The target is a carbonic anhydrase from Bacteroidota.

Target sequence: MTAADSLKKIKEGNERYVQDVLTHPNSDNTRKASQTGGQSPFAIVLSCADSRVVPELIFDQGIGDLFVIRVAGNTANASSIASIEYAVAHLGTKLIVVLGHESCGACGAAVAGGDNGPNLNHLLDMIQPAVDKSENKEVNDVVKINAAIQAEELVNQSKIIANAVENSGVEIVSAYYNLNGGKVNF

Starting minibinder: GREEVLAYGRELFRNIYERYEKRMASPNGKEYAEFYRRDFREQMHRAYLRIKRMLKKAAKAEA

Modelled complex:
């Protein structure tokens, strides 16, 4: 499956979600059994850990369809990058979606600033370049800039991902999920 | 262009340094000093790689 084919499938699934006509594919016992020997996900999704962001529901996909990494602020950190490298290099997945979302709490905390303790500060610092780049400092403006920057960081921080984009047909897109109505803008 | 990338880079590095200074001076600075020093090094390295790649793209667009 090419990156373009995968993106089309992702968009079609989101349209079903927006229209409230989810099909819940690949979720039965036959699918569970078929995946015990391995996985062949057609897309990688780096999304926020926000409890309202559920990639399998948003894109109407099932068991073994998506390789999903969830971390506050959809940040490209050492572990999320390593997870994406695994899917690219060992599973052959061609599409990477960096999914930001409306009213992201991590982006809001980065805009607000302050001292959130060392672990959260570390996470929020990865969002700070988006805050710095935003002219109006509105949370949802920062969210959109951040998703794009985190997508760029995958290539900046990983020779494996950069090589796959240049030579193996891998594509990275950033996207914005609207909590109201459920539409994902690419 | 190249000059816009360099201006962005200077602001990015300055902001990383200023955040580090504020944290080291905070009530938690002594307790978390080693963590903040490691975080600062990581953020500077990430910024360096980002600016380096942006400069390469700017140079290629001119060629």
């Amino acid at each position: 499956m090419t990156a373009a084919d995968s993106l089309k499938k992702i968009k079609e699934g989101n349209e079903r979600y927006v229209q409230d006509v989810l099909t819940h594919p690949n979720s039965d016992n036959t699918r569970k059994a078929s995946q015990t020997g391995g996985q062949s996900p057609f897309a990688i999704v780096l999304s926020c850990a926000d409890s309202r962001v559920v990639p399998e529901l948003i894109f109407d996909q099932g068991i073994g369809d998506l390789f999903v990494i969830r971390v506050a602020g959809n940040t490209a950190n050492a572990s999320s990058i390593a997870s994406i490298e695994y899917a690219v290099a060992h599973l052959g997945t061609k599409l990477i979606v960096v999914l930001g979302h409306e009213s992201c709490g991590a982006c809001g905390a980065a805009v607000a600033g302050g001292d959130n303790g060392p672990n959260l500060n570390h996470l929020l610092d990865m969002i700070q370049p988006a805050v710095d780049k935003s002219e109006n400092k509105e949370v949802n403006d920062v969210v959109k800039i951040n998703a794009a920057i985190q997508a760029e960081e995958l290539v900046n921080q990983s020779k494996i991902i950069a090589n796959a984009v240049e030579n193996s047909g891998v594509e990275i897109v950033s996207a914005y999920y609207n909590l109201n109505g459920g539409k994902v803008n690419f | 262009g190249r000059e816009e990338v360099l201006a962005y880079g200077r602001e990015l590095f300055r902001n990383i340094y200023e955040r580090y200074e504020k944290r080291m001076a905070s009530p938690n600075g002594k307790e978390y000093a080693e963590f903040y020093r490691r975080d600062f090094r990581e953020q500077m390295h990430r910024a360096y790689l980002r600016i380096k790649r942006m400069l390469k793209k700017a140079a290629k667009a001119e060629a």

All structures and binding outcomes here are computed, and none has been tested by experiment.

## Candidate 1: Y32I and R46G

Combining Y32I and R46G gives a predicted loss. In the starting design, the binder's Tyr32 rests on the target's Pro118. The binder's Arg46 hydrogen-bonds to the backbone of target Ala76, lies against Met126 and forms a salt bridge with Glu153. Glycine has no side chain for these jobs and tends to destabilize helices, but the candidate cannot be placed reliably, so the cause is uncertain. The starting design remains the incumbent, the best so far.

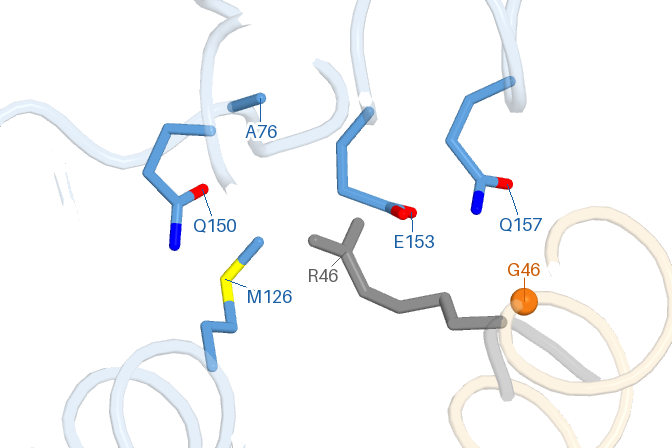
R46G near target Ala76, Met126 and Glu153, with the old side chain gray, the new one orange and target residues blue. Only one of the repeated predictions is pictured each time, with dashes for its possible hydrogen bonds; only those that persist from model to model count as bonds in the text.

## Candidate 2: Y8W and Y32K

With Y8W and Y32K, the binder is predicted to bind much worse. Its Tyr8 only grazes target Pro129 and Ile149. Tryptophan adds bulk there, while lysine puts a charge where Tyr32 meets the target's nonpolar Pro118 ring. Either could hurt, and again no dependable pose emerges to show how.

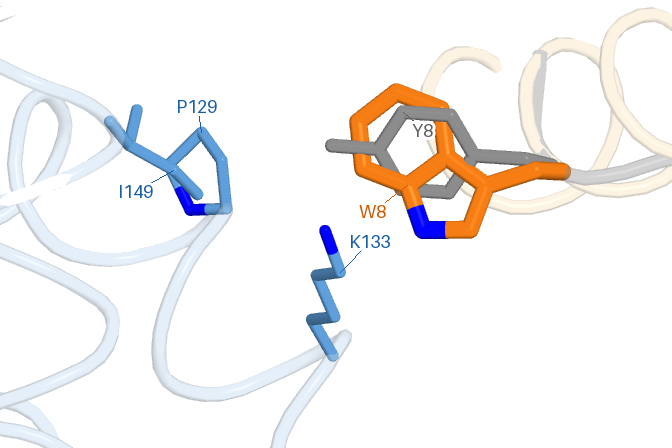
Y8W, overlaid on the earlier design's pose, near target Pro129, Lys133 and Ile149.

## Candidate 3: N28H and R53H

N28H and R53H leave predicted binding about the same, and the incumbent stays. Binder position 28 gives up a faint contact with target Asp115. His53 still touches target Asn156 but lacks arginine's hydrogen bond to it and contact with Val155, suggesting that the long arginine is dispensable.

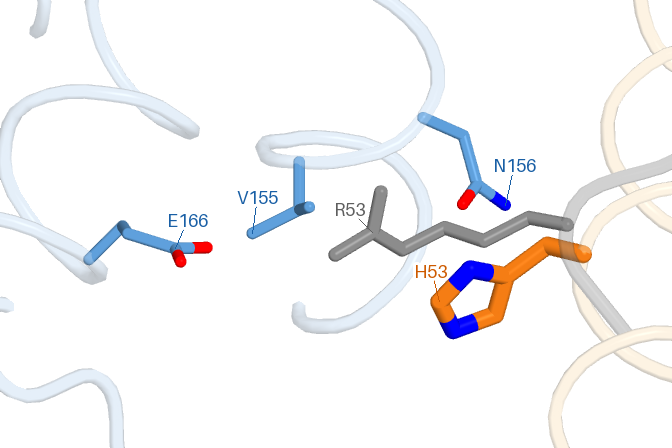
R53H beside target Val155 and Asn156.

## Candidate 4: R53N

R53N alone brings a predicted gain and becomes the incumbent. The binder's Asn53 keeps the hydrogen bond to target Asn156 without arginine's wider packing. A short, neutral amide may make this bond at less cost, since it has less flexibility to lose.

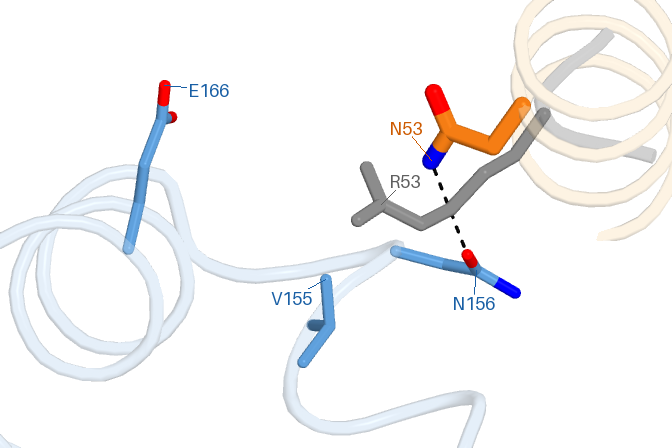
R53N beside target Val155 and Asn156.

## Candidate 5: N15R and Q43M

The pair N15R and Q43M is predicted to bind better, and both are carried forward. On the binder's first helix, Arg15 turns a hydrogen bond with target Asp132 into a salt bridge. On the second, Met43 keeps glutamine's contact with target Asp125 and also reaches Met126, a natural partner for a flexible, nonpolar side chain. This comparison cannot divide the credit.

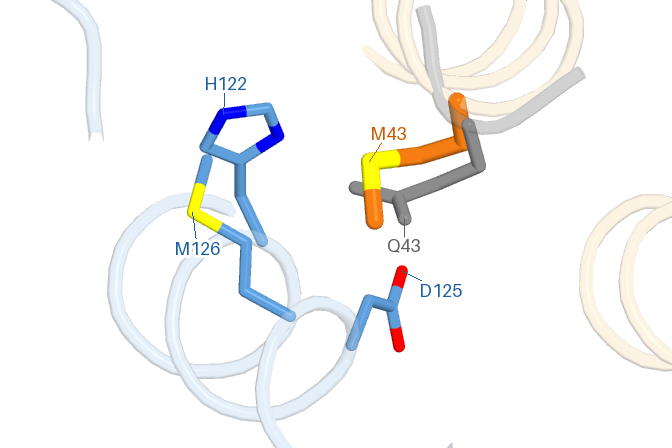
Q43M among target His122, Asp125 and Met126.

## Candidate 6: E42R and N53D

E42R with N53D produces a large predicted loss. The binder's Glu42 lies against target His122, which Arg42 hardly reaches. Asp53 still touches target Asn156, but the hydrogen bond is gone. Aspartate is shaped like asparagine, yet it is charged and its side chain cannot normally donate a hydrogen bond, which may matter here.

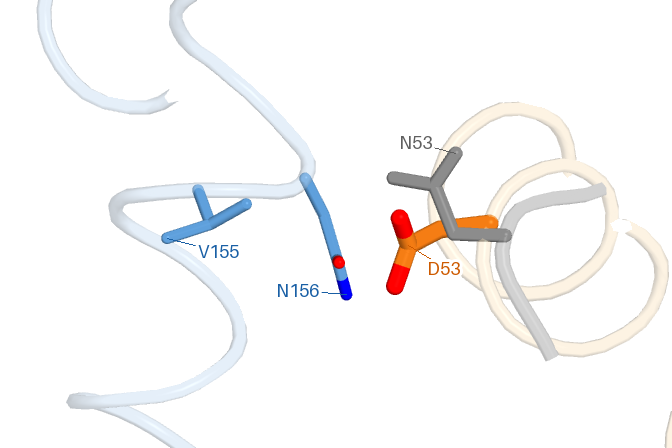
N53D beside target Val155 and Asn156.

## Candidate 7: N28S and Y32N

Together, N28S and Y32N yield a predicted gain and form the new incumbent. The binder's Ser28 hydrogen-bonds to target Asp115, which asparagine only brushed, and Asn32 maintains the contact with Pro118 without an aromatic ring. Elsewhere, binder Tyr20 and Tyr36 gain hydrogen bonds to target Asp125 and Asn121 respectively, while binder Phe35 and Asp39 lose contacts with His122. The benefit may come from this wider resettling.

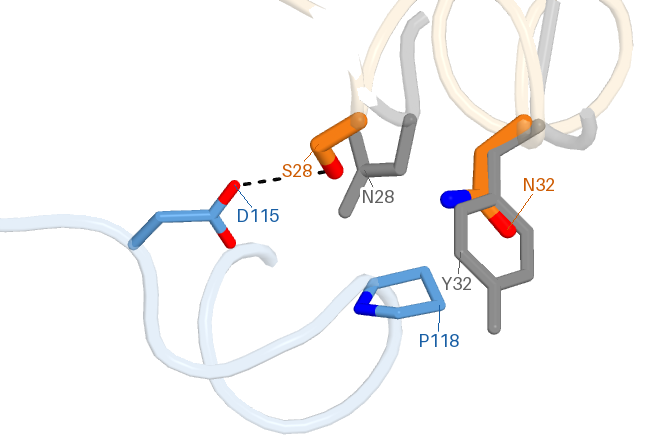
Y32N and N28S near target Asp115 and Pro118.

## Candidate 8: R23E and F35L

A candidate carrying R23E and F35L is predicted to bind far worse. The binder's Arg23 lies on target Asn121 and pairs with Asp125. Glutamate replaces that attraction with likely repulsion, and binder Tyr20 also loses its hold on Asp125. Leu35 keeps phenylalanine's contact with target Pro118 but misses Asn119, so both mutations may contribute.

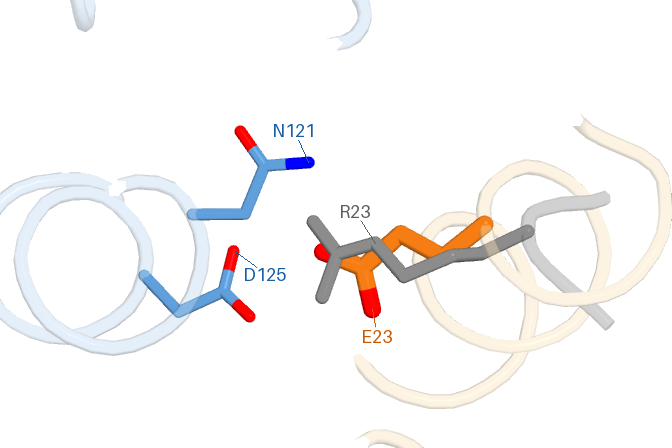
R23E near target Asn121 and Asp125.

## Candidate 9: R19K and R50Q

R19K and R50Q lead to a large predicted loss. The binder's Lys19 forms a salt bridge with target Asp125 in place of arginine's packing on Gln128. Neutral Gln50 only skims the target, whereas Arg50 lies against Ile149 and pairs with both Glu152 and Glu153. The new bridge probably cannot make up for leaving this acidic patch.

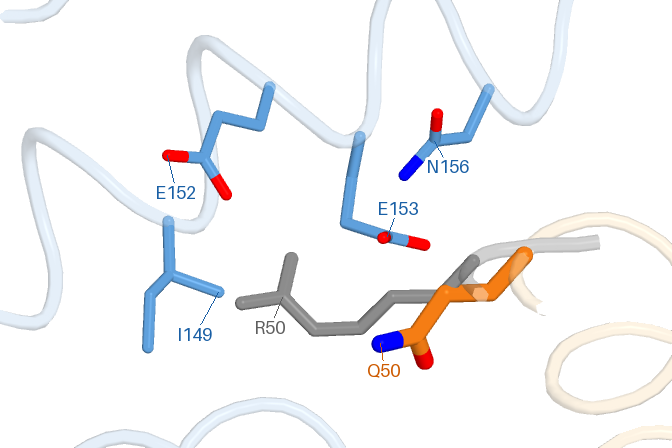
R50Q near target Ile149, Glu152, Glu153 and Asn156.

## Candidate 10: R15N and A58V

R15N plus A58V makes no appreciable predicted difference, so neither is kept. The binder's Asn15 returns to hydrogen bonding with target Asp132, and its Leu12 regains contact with Pro129. Position 58 has no lasting target contact as either residue. The Arg15 salt bridge thus looks unnecessary, hinting that Met43 mattered more in candidate 5.

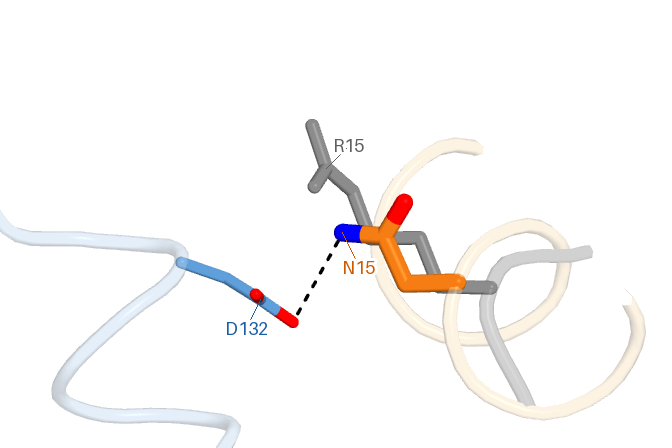
R15N beside target Asp132.

## Candidate 11: R15H and E42G

Introducing R15H and E42G results in a predicted loss. The binder's His15 hydrogen-bonds to target Asp132, much as asparagine does. Gly42, however, abandons glutamate's hydrogen bond and packing with target His122 and may loosen the second helix. That makes E42G the likelier cause, though it is not tested alone.

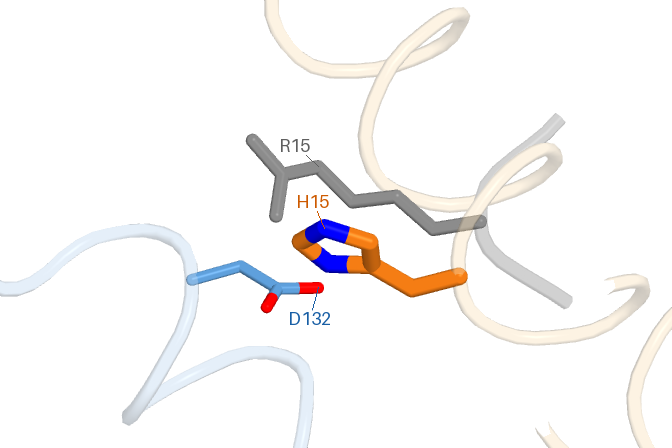
R15H beside target Asp132.

## Candidate 12: R15N and S26T

With R15N and S26T, the design is predicted to bind better and takes over as incumbent. The binder's Asn15 again trades the salt bridge for a hydrogen bond with target Asp132. Binder Leu12 and Phe35 recover contacts with target Pro129 and His122, while Tyr20 leaves Asp125. The contrast with candidate 10 hints at a role for Thr26, but it sits in the binder's loop without steadily touching the target, so the contacts do not explain the difference.

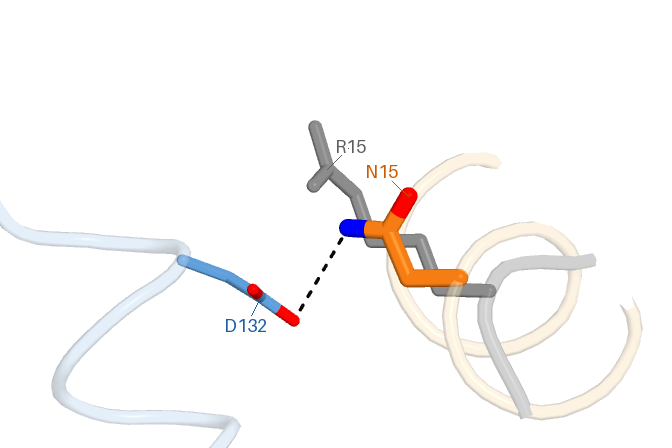
R15N next to target Asp132.

## Candidate 13: N15D and Y36H

N15D and Y36H bring a large predicted loss. The binder's Asp15 sets a negative charge beside target Asp132, where asparagine offers a hydrogen bond. The smaller His36 reproduces neither tyrosine's packing on target Pro118 nor its hydrogen bond to Asn121. Both helices lose interactions, and either mutation could be responsible.

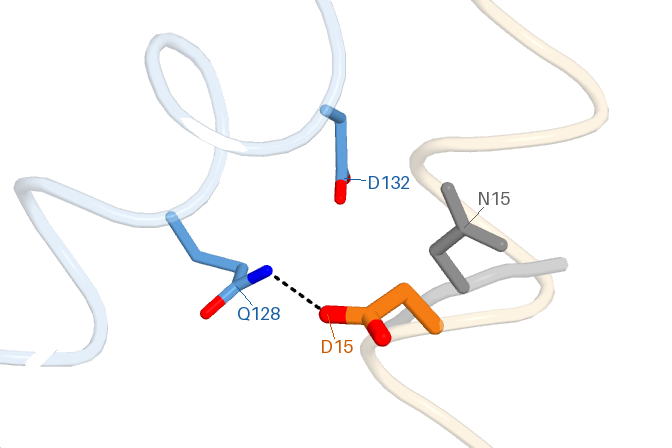
N15D near target Gln128 and Asp132.

## Candidate 14: N32G and F35W

The N32G and F35W candidate is predicted to bind much worse. The binder's Gly32 no longer reaches target Pro118. Trp35 does touch that proline but loses phenylalanine's contact with His122. The larger ring covers fewer target residues, suggesting that shape matters more than bulk here, although glycine may also weaken the helix.

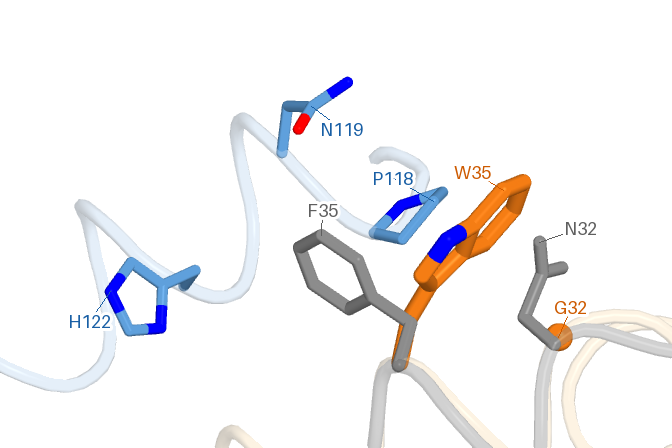
F35W and N32G near target Pro118, Asn119 and His122.

## Candidate 15: Y36S and M43Y

For Y36S with M43Y, the result is a large predicted loss. The binder's Tyr43 keeps methionine's contacts with target Asp125 and Met126 and adds packing and hydrogen bonds with His122. Ser36, though, loses tyrosine's contacts with target Pro118 and Asn121, while binder Phe35 and Arg46 slip off His122 and Met126 respectively. Either losing Tyr36 outweighs the additions or Tyr43 crowds its neighbors. More contacts at one position need not mean a better design.

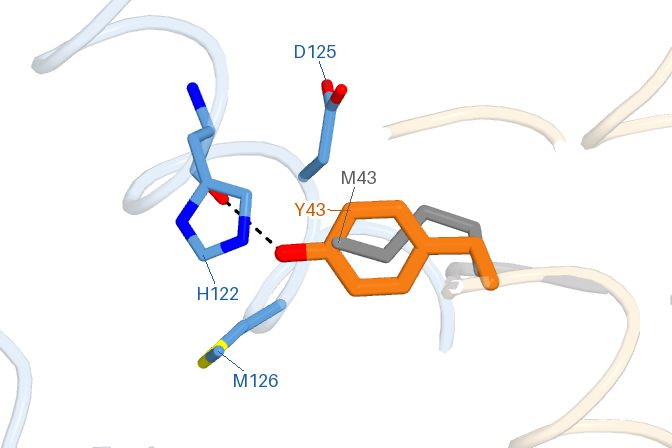
M43Y among target His122, Asp125 and Met126.

## Candidate 16: R50K and N53D

Pairing R50K with N53D is predicted to make binding far worse. The binder's Lys50 stays positive but rests on target Asn156, giving up arginine's packing on Ile149 and salt bridge with Glu152. Charge alone apparently does not reproduce arginine's reach and broad tip. Asp53 also loses the hydrogen bond to Asn156 again, so the blame may be shared.

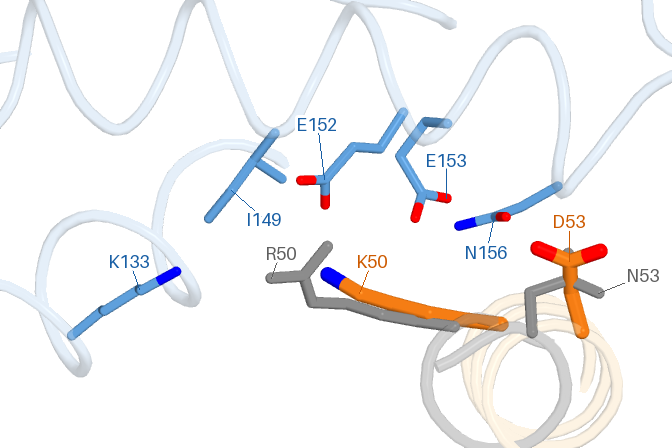
R50K and N53D near target Ile149, Glu152, Glu153 and Asn156.

## Candidate 17: R23L and Y36I

R23L and Y36I give a large predicted loss. The binder's Leu23 touches target Asp115 instead of lying on Asn121 and pairing with Asp125. Ile36 has no lasting target contact, where tyrosine engages Pro118 and Asn121. These nonpolar replacements cannot supply the salt bridge or hydrogen bond, which probably explains the drop.

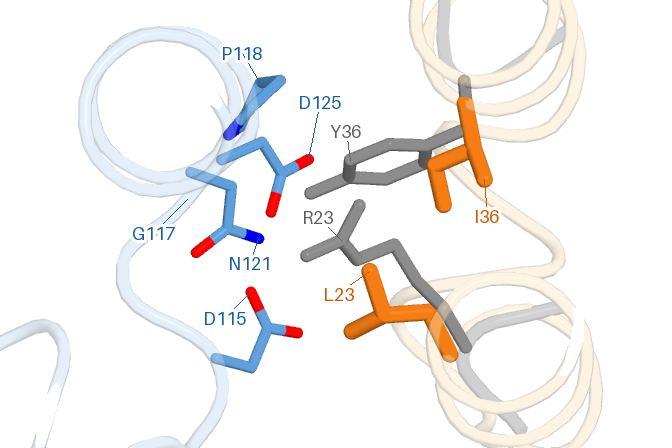
R23L and Y36I near target Asp115, Pro118, Asn121 and Asp125.

## The resulting design

Candidate 12 is the best overall, with a confidently modelled interface and a large predicted gain over the start. It carries S26T, N28S, Y32N, Q43M and R53N, with position 15 back at its original asparagine.

Final sequence: GREEVLAYGRELFRNIYERYEKRMATPSGKENAEFYRRDFREMMHRAYLRIKNMLKKAAKAEA

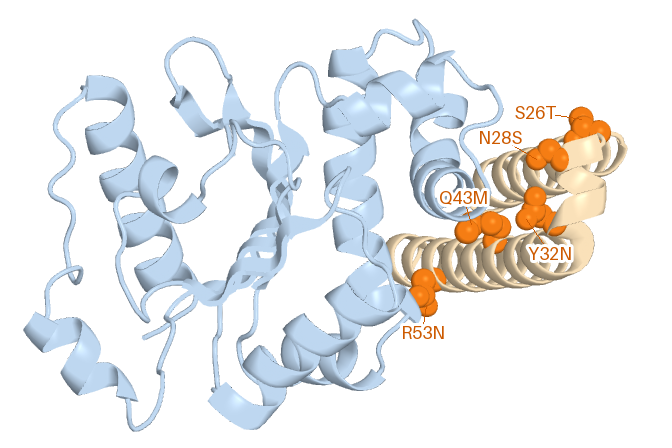
The final complex, with the target pale blue, the binder pale orange and side chains that differ from the start as orange spheres.

## What this target wants

Since most mutations come in pairs, preferences at individual positions are largely inferred.

The predictions favor positive side chains facing the target's acidic residues: binder Arg19 and Arg23 at Asp125, and Arg50 at Glu152 and neighboring Ile149. Binder Arg46 spans target Met126, Gln157 and the Ala76 backbone.

Around target Pro118, they favor the binder's aromatic Phe35 and Tyr36, which also reach His122 and Asn121 respectively, with the smaller Asn32 alongside. Binder Glu42 hydrogen-bonds to His122, and nonpolar Met43 and Leu12 cover target Met126 and Pro129.

Short, neutral hydrogen-bonding residues suit the edges: binder Ser28 at target Asp115, Asn15 at Asp132 (where arginine also serves), and Asn53 at Asn156. Asn53 is the only gain isolated by a single mutation.

The predictions argue against acidic residues at binder positions 15, 23 and 53, glycine at helical positions 32, 42 and 46, and smaller substitutes for Tyr36. Even conservative-looking replacements for Phe35 or Arg50 appear only in candidates predicted to bind much worse.